# Designing a nanobody against a Pleistophoridae tRNA-intron lyase

This site on the tRNA-intron lyase from Pleistophoridae posed a problem of mixed chemistry. Its aromatic and aliphatic side chains lay among lysines and acidic residues, so a binder had to cover nonpolar surface without burying polar groups unpaired.

Target sequence: MNHQKKLIRIKSYLTAAGYEISDGIKYGTDLLIYTHDKNKVHAKYACLAYDKQSYLSVVAVQRVVNGAGKILIFGDVKDDEVVFWRVERLSKRNEGDRMSGDNGG

Starting nanobody: QVQLVESGGGLVQAGGSLRLSCAASGRTFSYLAVGWFRQAPGKEREFVAVVSPNGGSTDYAHSVKGRFTISRDNAKNTVYLQMNSLKPEDTAVYYCAVNVLPDYYGPYSYWGQGTQVTVSS

Modelled complex:
Amino acid sequence: MNHQKKLIRIKSYLTAAGYEISDGIKYGTDLLIYTHDKNKVHAKYACLAYDKQSYLSVVAVQRVVNGAGKILIFGDVKDDEVVFWRVERLSKRNEGDRMSGDNGG
Amino acid sequence: QVQLVESGGGLVQAGGSLRLSCAASGRTFSYLAVGWFRQAPGKEREFVAVVSPNGGSTDYAHSVKGRFTISRDNAKNTVYLQMNSLKPEDTAVYYCAVNVLPDYYGPYSYWGQGTQVTVSS
């Protein structure tokens, strides 16, 4: 499925689930996602439609998105269903969190 | 869309146990974190427990930690809430919910109809 068709599917799914959306180009992403009326709240998520992006490009986008106080997520279409995930796990992204060395799944 | 159906609620004496089930439709249920919430009459809905998509991570409200256990069986598209050592304060309508986005603390998108749990003294 090409990127544009995938993005149409992701937008339709999010709208049906009750989210509001706008383009995310200012953050290097495809979408911004709002949990409430976008005229009243800031977007909580920035979304990339998954397209095998390189690690370095994702790291750069993550820095911009996190710097704006937003969560970077990927959206994809697998087996004709829309799915989402984060780039990161429960991680020691803060420099002082070396003690979270759990190997959970 | 995701449809959720809770079951297993009922009347139980204090100190007793119940197991709630949340059955879901759709193949994407195994990609979704599932939360349990509850609402007592006249109170706001409150978080109870959450389980990660693969079942490897869980979190609980302080008031239920050590007494309640959330688990999932992705082969059956079902999430469970085992409730032990029940107290009258646990009396509420219990809801399961999913967030279609990968955020345990974001607003949940789809909710079940709820199942009543009543704990008598």

All structures and all shifts in binding were computational predictions, and none was checked by measurement. Numbering is sequential along each chain and follows no antibody scheme. Each step mutated the parent sequence, meaning the best design up to that point, and was judged against it.

## The target's helix and E81

In step 1, Y to H at position 110 rendered the binder less sticky toward the target in the prediction. This CDR3 tyrosine had rested against A17 in a target helix, whereas histidine found no lasting partner. The smaller, more polar ring probably covered the alanine less well, and Y110 stayed.

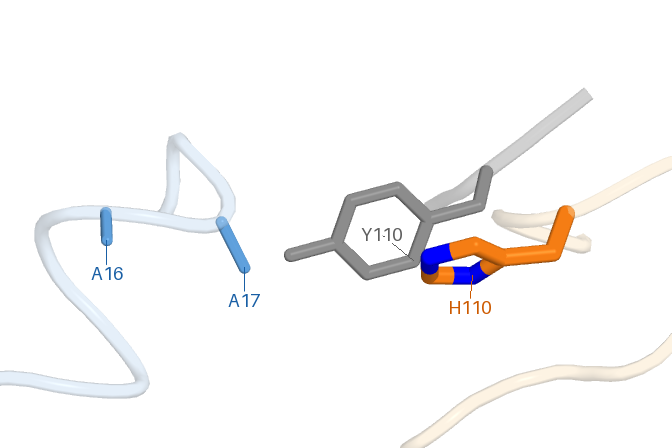
Y to H at binder position 110, with the old side chain gray, the new one orange, and target A16 and A17 blue. Here and below, any dashes link polar atoms that lie close in one sampled model; only those that persist from model to model count as bonds in the text.

According to the structural model, step 2, T to R at position 28, left binding essentially unaffected. Both residues made a backbone hydrogen bond from CDR1 to target E81. Arginine replaced threonine's other hydrogen bond and packing there with a salt bridge, apparently an even trade. T28 was retained.

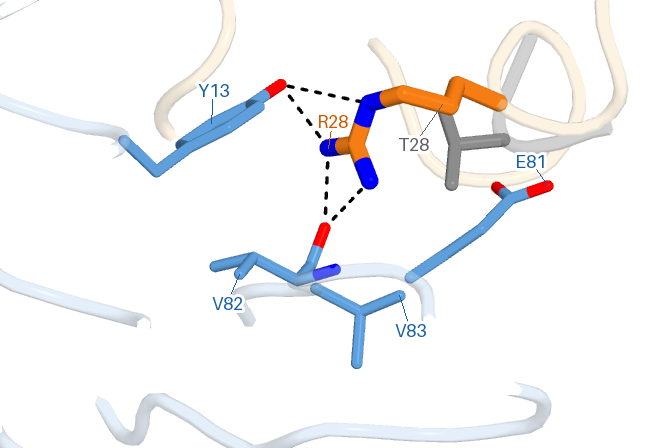
T to R at binder position 28, with target Y13, E81, V82 and V83.

## CDR3 on the nonpolar patch and around target Y19

Step 3 swapped in S to G at position 57, L to Q at position 101 and P to V at position 102, leaving a far weaker predicted binder. Binder S57 had made no steady contact, but L101 had nestled among target Y19, I33, Y45 and F84, and P102 against target I73, F84, W85 and R86. The variant could not be placed reliably and was dropped. A polar amide in that greasy patch was a plausible cause, though not an isolated one.

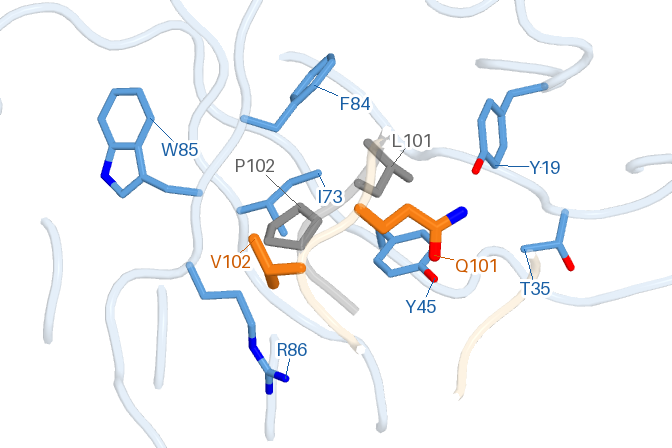
L to Q at position 101 and P to V at position 102, laid onto the parent's pose, with target Y19, Y45, I73 and F84.

Step 4, P to R at position 107, probably improved binding, going by the model. Proline had leaned on target T35. Arginine lay along target G18 and Y19 and hydrogen-bonded to the G18 backbone, suggesting that its reach was useful. Binder S109 also gained a hydrogen bond to the target A17 backbone, while binder N99 lost one to target Y19. R107 entered the parent sequence.

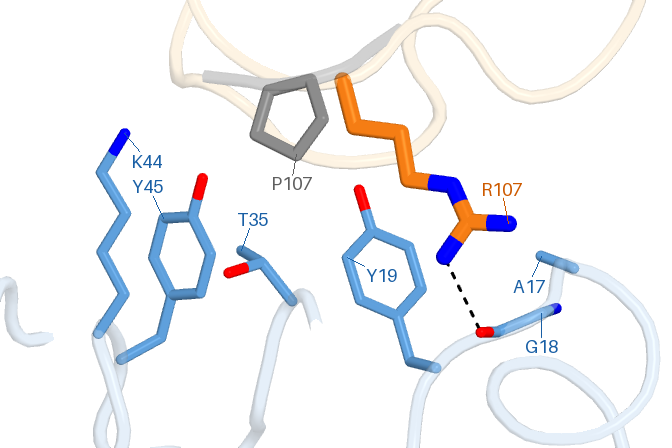
P to R at binder position 107, with target A17, G18, Y19 and T35.

The step 5 variant, with P to K at position 53 and P to F at position 102, was predicted to bind far worse. Binder P53 had touched target D102, and binder P102 had sat against the patch around target F84. No dependable complex emerged, so crowding by phenylalanine remained only a guess. Both prolines stayed.

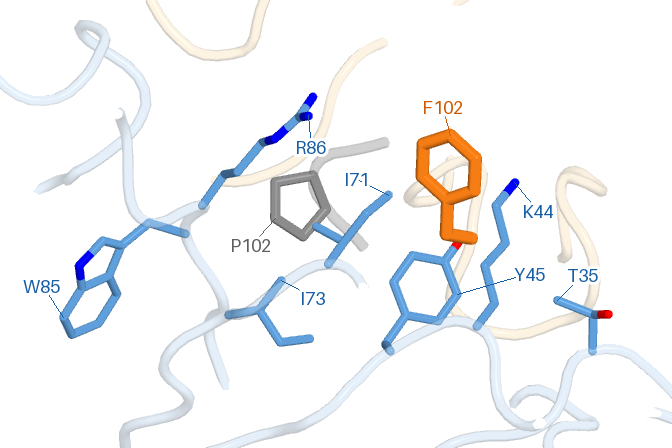
P to F at binder position 102, laid onto the parent's pose, with target I73, W85 and R86.

Following step 6, R to W at position 107, the binder was expected to bind about as strongly as before. Tryptophan still covered target G18 and Y19, added T35, and exchanged the hydrogen bond to G18 for a backbone one to Y19. This suggested that coverage mattered more than positive charge. R107 was kept.

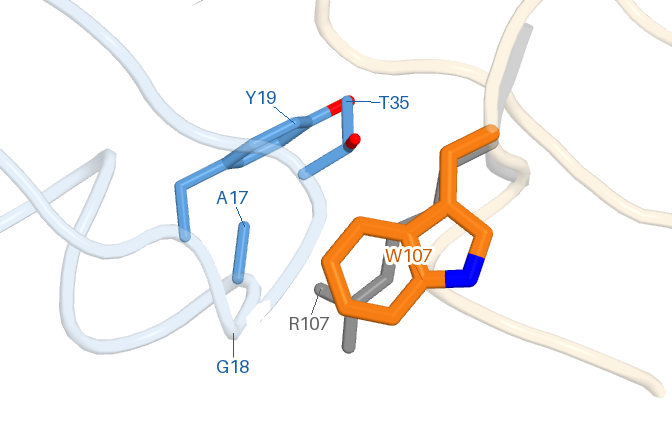
R to W at binder position 107, with target G18, Y19 and T35.

## CDR1 and CDR3 across the site

In step 7, R to G at position 27 and Y to H at position 104 rendered the modelled binder stickier. Binder residue 27 only grazed target E81 before and after, and histidine gave up the tyrosine's hydrogen bond to target D102. The pose shifted, however, and binder Y31 gained hydrogen bonds to target K78 and the backbone of target G101, also settling against that glycine. The benefit may thus have been indirect. Neither mutation could be credited alone, and both were carried forward.

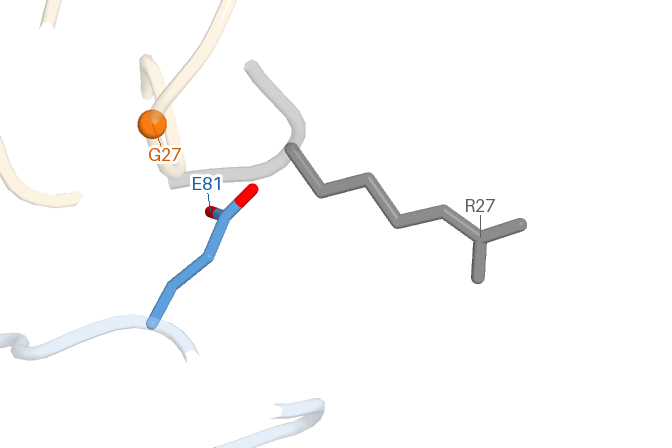
R to G at position 27, with the old binder laid onto the new pose beside target E81.

According to the model, step 8, R back to P at position 107, greatly decreased binding. In the shifted pose, arginine had covered target G18 and Y19 and made hydrogen bonds with Y19 and the T35 backbone. Proline merely touched Y19 and T35. Binder V100 also lost target A17, and binder L101 lost target L14 and I73, as though the loop had become less well seated. The reversion was rejected.

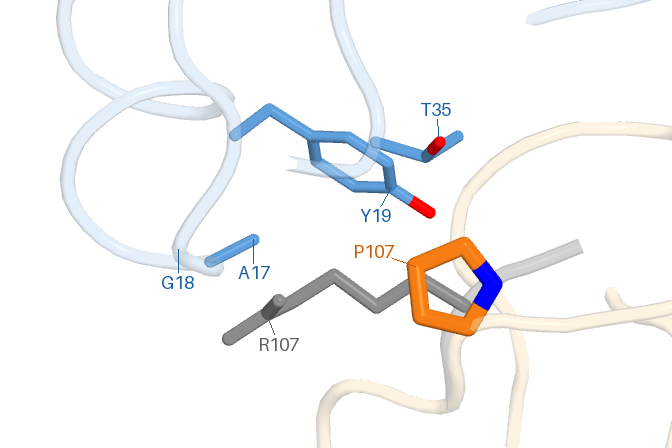
R to P at binder position 107, with target G18, Y19 and T35.

Step 9 swapped in G to R at position 27 and R to P at position 107, leaving a much weaker predicted binder. Binder R27 only brushed target D79 and E81. Proline again forfeited the hydrogen bonds at position 107, and binder L101 again slipped from target L14 and I73. The parent sequence stood.

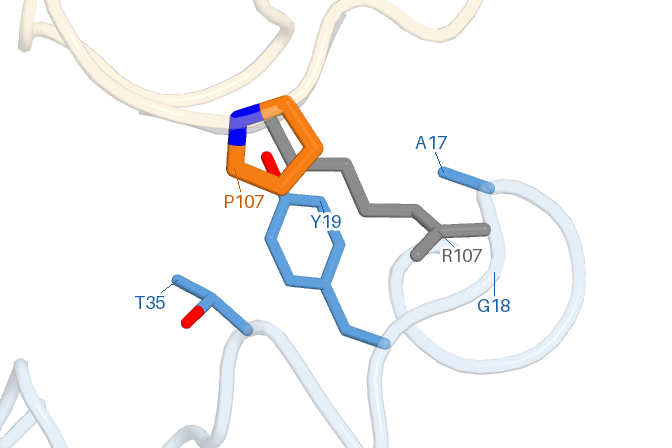
R to P at binder position 107, with target A17, G18, Y19 and T35.

Step 10, Y to D at position 105, was predicted to impair binding severely. The tyrosine had made a backbone hydrogen bond to target K44, and the variant had no trustworthy placement. An acid near a lysine might look attractive, and a backbone bond needs no particular side chain, so the contacts did not explain the loss. Y105 stayed.

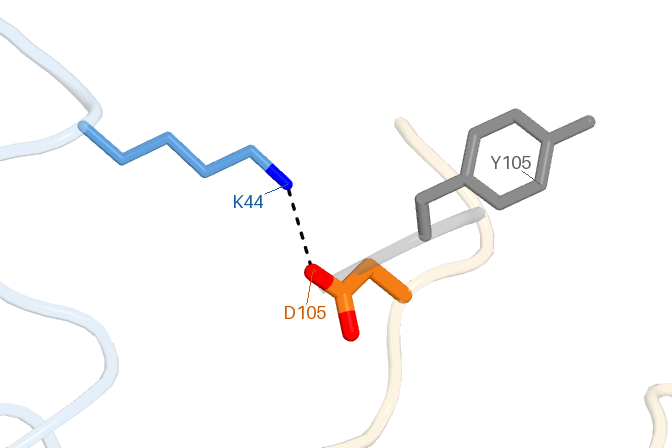
Y to D at binder position 105, with target K44.

The step 11 variant, with T to L at position 28, Y to T at position 31 and R to H at position 107, bound far worse in the prediction. Leucine preserved the contact with target V83. Binder T31 also reached only V83, losing the tyrosine's hold on target K78, W85 and G101. Histidine kept the backbone bond to target Y19 but lost G18 and touched T35 without hydrogen bonding. Losing the tyrosine ring looked costly, though its share could not be separated. All three mutations were discarded.

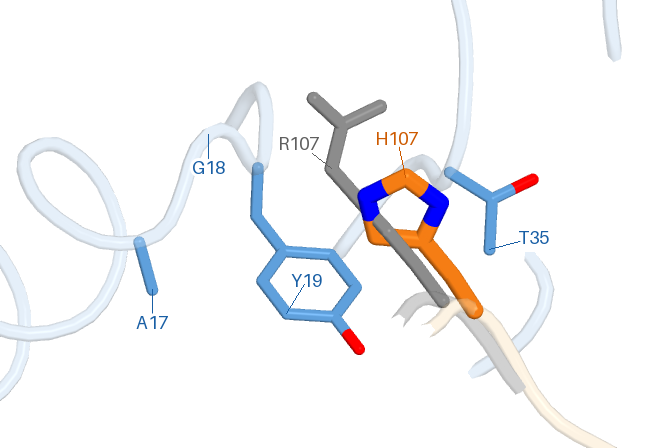
R to H at binder position 107, with target G18, Y19 and T35.

Following step 12, which combined G to R at position 27, P to G at position 102 and R to P at position 107, the binder was predicted to bind more strongly. Its R27 made a backbone hydrogen bond to target E81, its P107 lay against target Y19 and T35, and its G102 kept none of proline's contacts. Binder Q1 gained target Y13, and binder Y31 now rested on target K78 instead of hydrogen-bonding to it. Binder N99 and V100 lost their links to target Y19 and A17, respectively.

This variant became the parent sequence. It differed from the step 9 variant only by G102, which isolated glycine as the decisive change in that background. Since glycine itself held nothing, it probably relieved strain or let CDR3 settle differently.

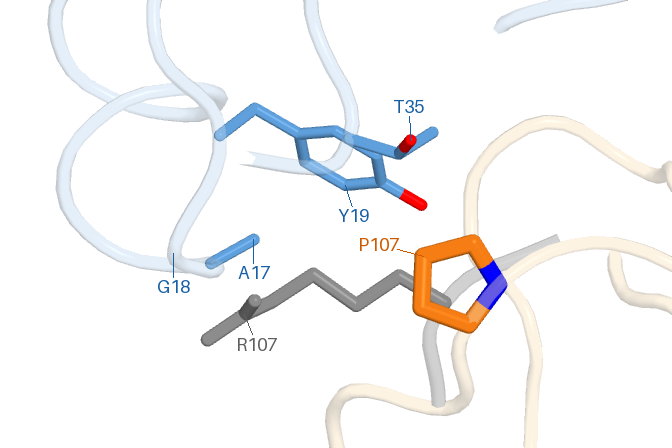
R to P at binder position 107, beside target A17, G18, Y19 and T35.

## CDR1 along the target's strands

In step 13, Y to N at position 31 rendered the modelled binder far less sticky. Tyrosine had spanned target K78, V83 and W85, while asparagine scarcely reached V83. The pose shifted, and CDR3 gained contacts with target L14, G18 and Y19, but binder R27 and T28 lost their hold on target E81, and Y110 left target A17. As in step 11, a short polar side chain seemed unable to replace the ring. Y31 stayed.

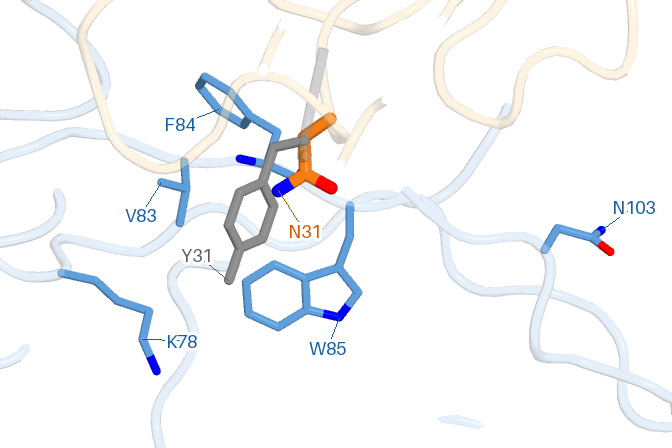
Y to N at binder position 31, with target K78, V83 and W85.

According to the model, step 14, R to K at position 27, left binding about the same. The hydrogen bond to target E81 came from the binder's backbone and survived, which probably explained the tolerance. Binder P107 gained a backbone hydrogen bond to target Y19 without evident benefit, and R27 was retained.

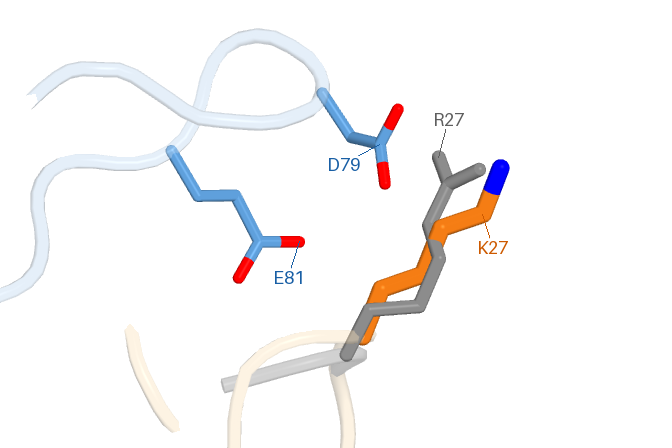
R to K at binder position 27, with target D79 and E81.

## The middle of CDR3 and outlying contacts

Step 15 swapped in P to L at position 53 and V to L at position 100, leaving a far weaker predicted binder. Proline had touched target G104, and valine target Y13. The variant found no convincing position on the target and was dropped. Either leucine might have been too bulky, or CDR2 might have needed proline's rigidity.

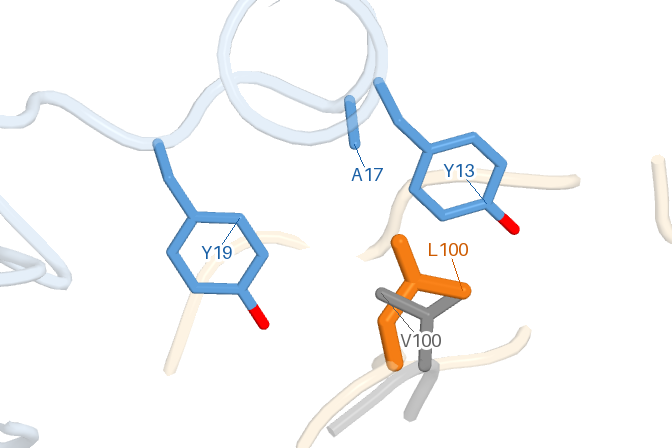
V to L at binder position 100, with target Y13, A17 and Y19.

Step 16, T to R at position 28 with G to A at position 102, was computed to impair binding sharply. Threonine had rested against target E81 and V83, while glycine had no steady partner. The variant gave no reliable structure and was rejected. Because R28 had been tolerated in step 2, suspicion fell on alanine, though the parent sequence had since changed.

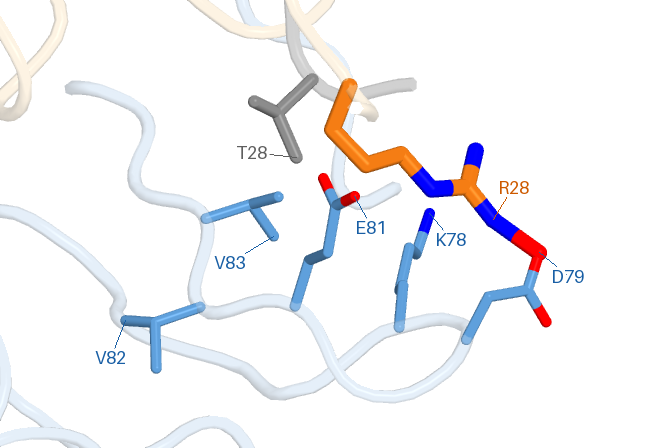
T to R at binder position 28, with target K78, D79, E81 and V83.

The step 17 variant, with L to Y at position 101 and S to T at position 109, was predicted to bind far worse. Leucine had fitted among target Y19, I33, Y45, I73 and F84, and serine had touched target A17 and hydrogen-bonded to its backbone. Tyrosine may have overfilled the pocket, but without a credible pose neither mutation could be singled out. Neither was kept.

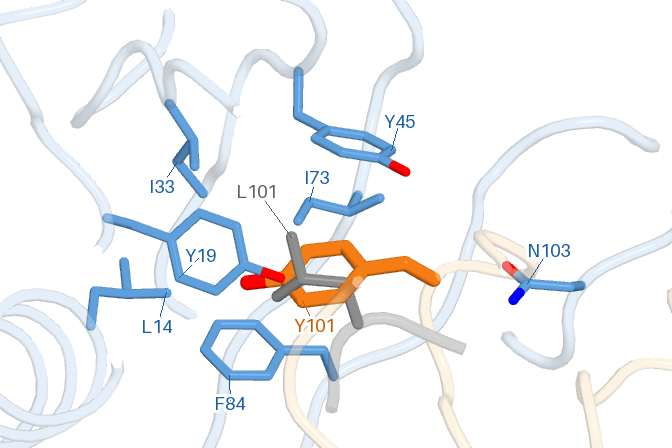
L to Y at binder position 101, with target Y19, I33, Y45, I73 and F84.

## The whole interface

The best design came from step 12: QVQLVESGGGLVQAGGSLRLSCAASGRTFSYLAVGWFRQAPGKEREFVAVVSPNGGSTDYAHSVKGRFTISRDNAKNTVYLQMNSLKPEDTAVYYCAVNVLGDHYGPYSYWGQGTQVTVSS

It was predicted to bind far better than the starting nanobody, through a confidently modelled interface. Positions 27 and 107 had reverted, leaving only P to G at position 102 and Y to H at position 104.

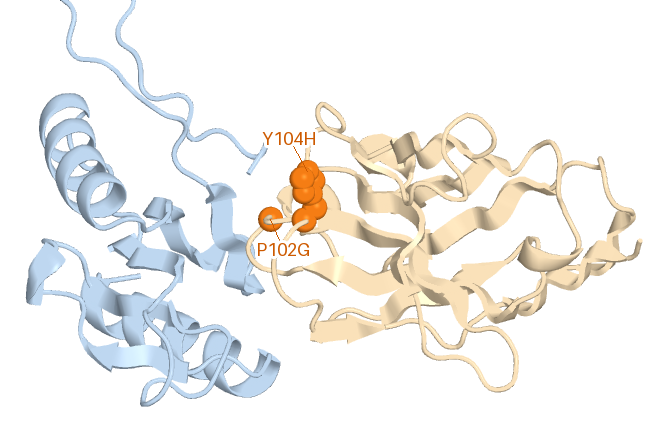
The final complex, with the target pale blue, the binder pale orange, and side chains that differ from the start as orange spheres.

The predictions favored two main anchors on the binder: leucine at 101 in the nonpolar pocket, and tyrosine at 31 across target K78, V83 and W85. Binder Y110 covered target A17, S109 hydrogen-bonded to that residue's backbone, and V100 met target Y13. Binder D103, never mutated, supplied a salt bridge to target K44 and a hydrogen bond to target Y45. Binder positions 27 and 28 tolerated some change near target E81.

Within CDR3, the predictions favored a large side chain at 107 while proline occupied 102, but the best design paired glycine at 102 with proline at 107. They disfavored proline at both positions, short polar residues at 31, aspartate at 105 and histidine at 110. On the weaker evidence of combined mutations, they also argued against polar or larger residues at 101 and against alanine, valine or phenylalanine at 102.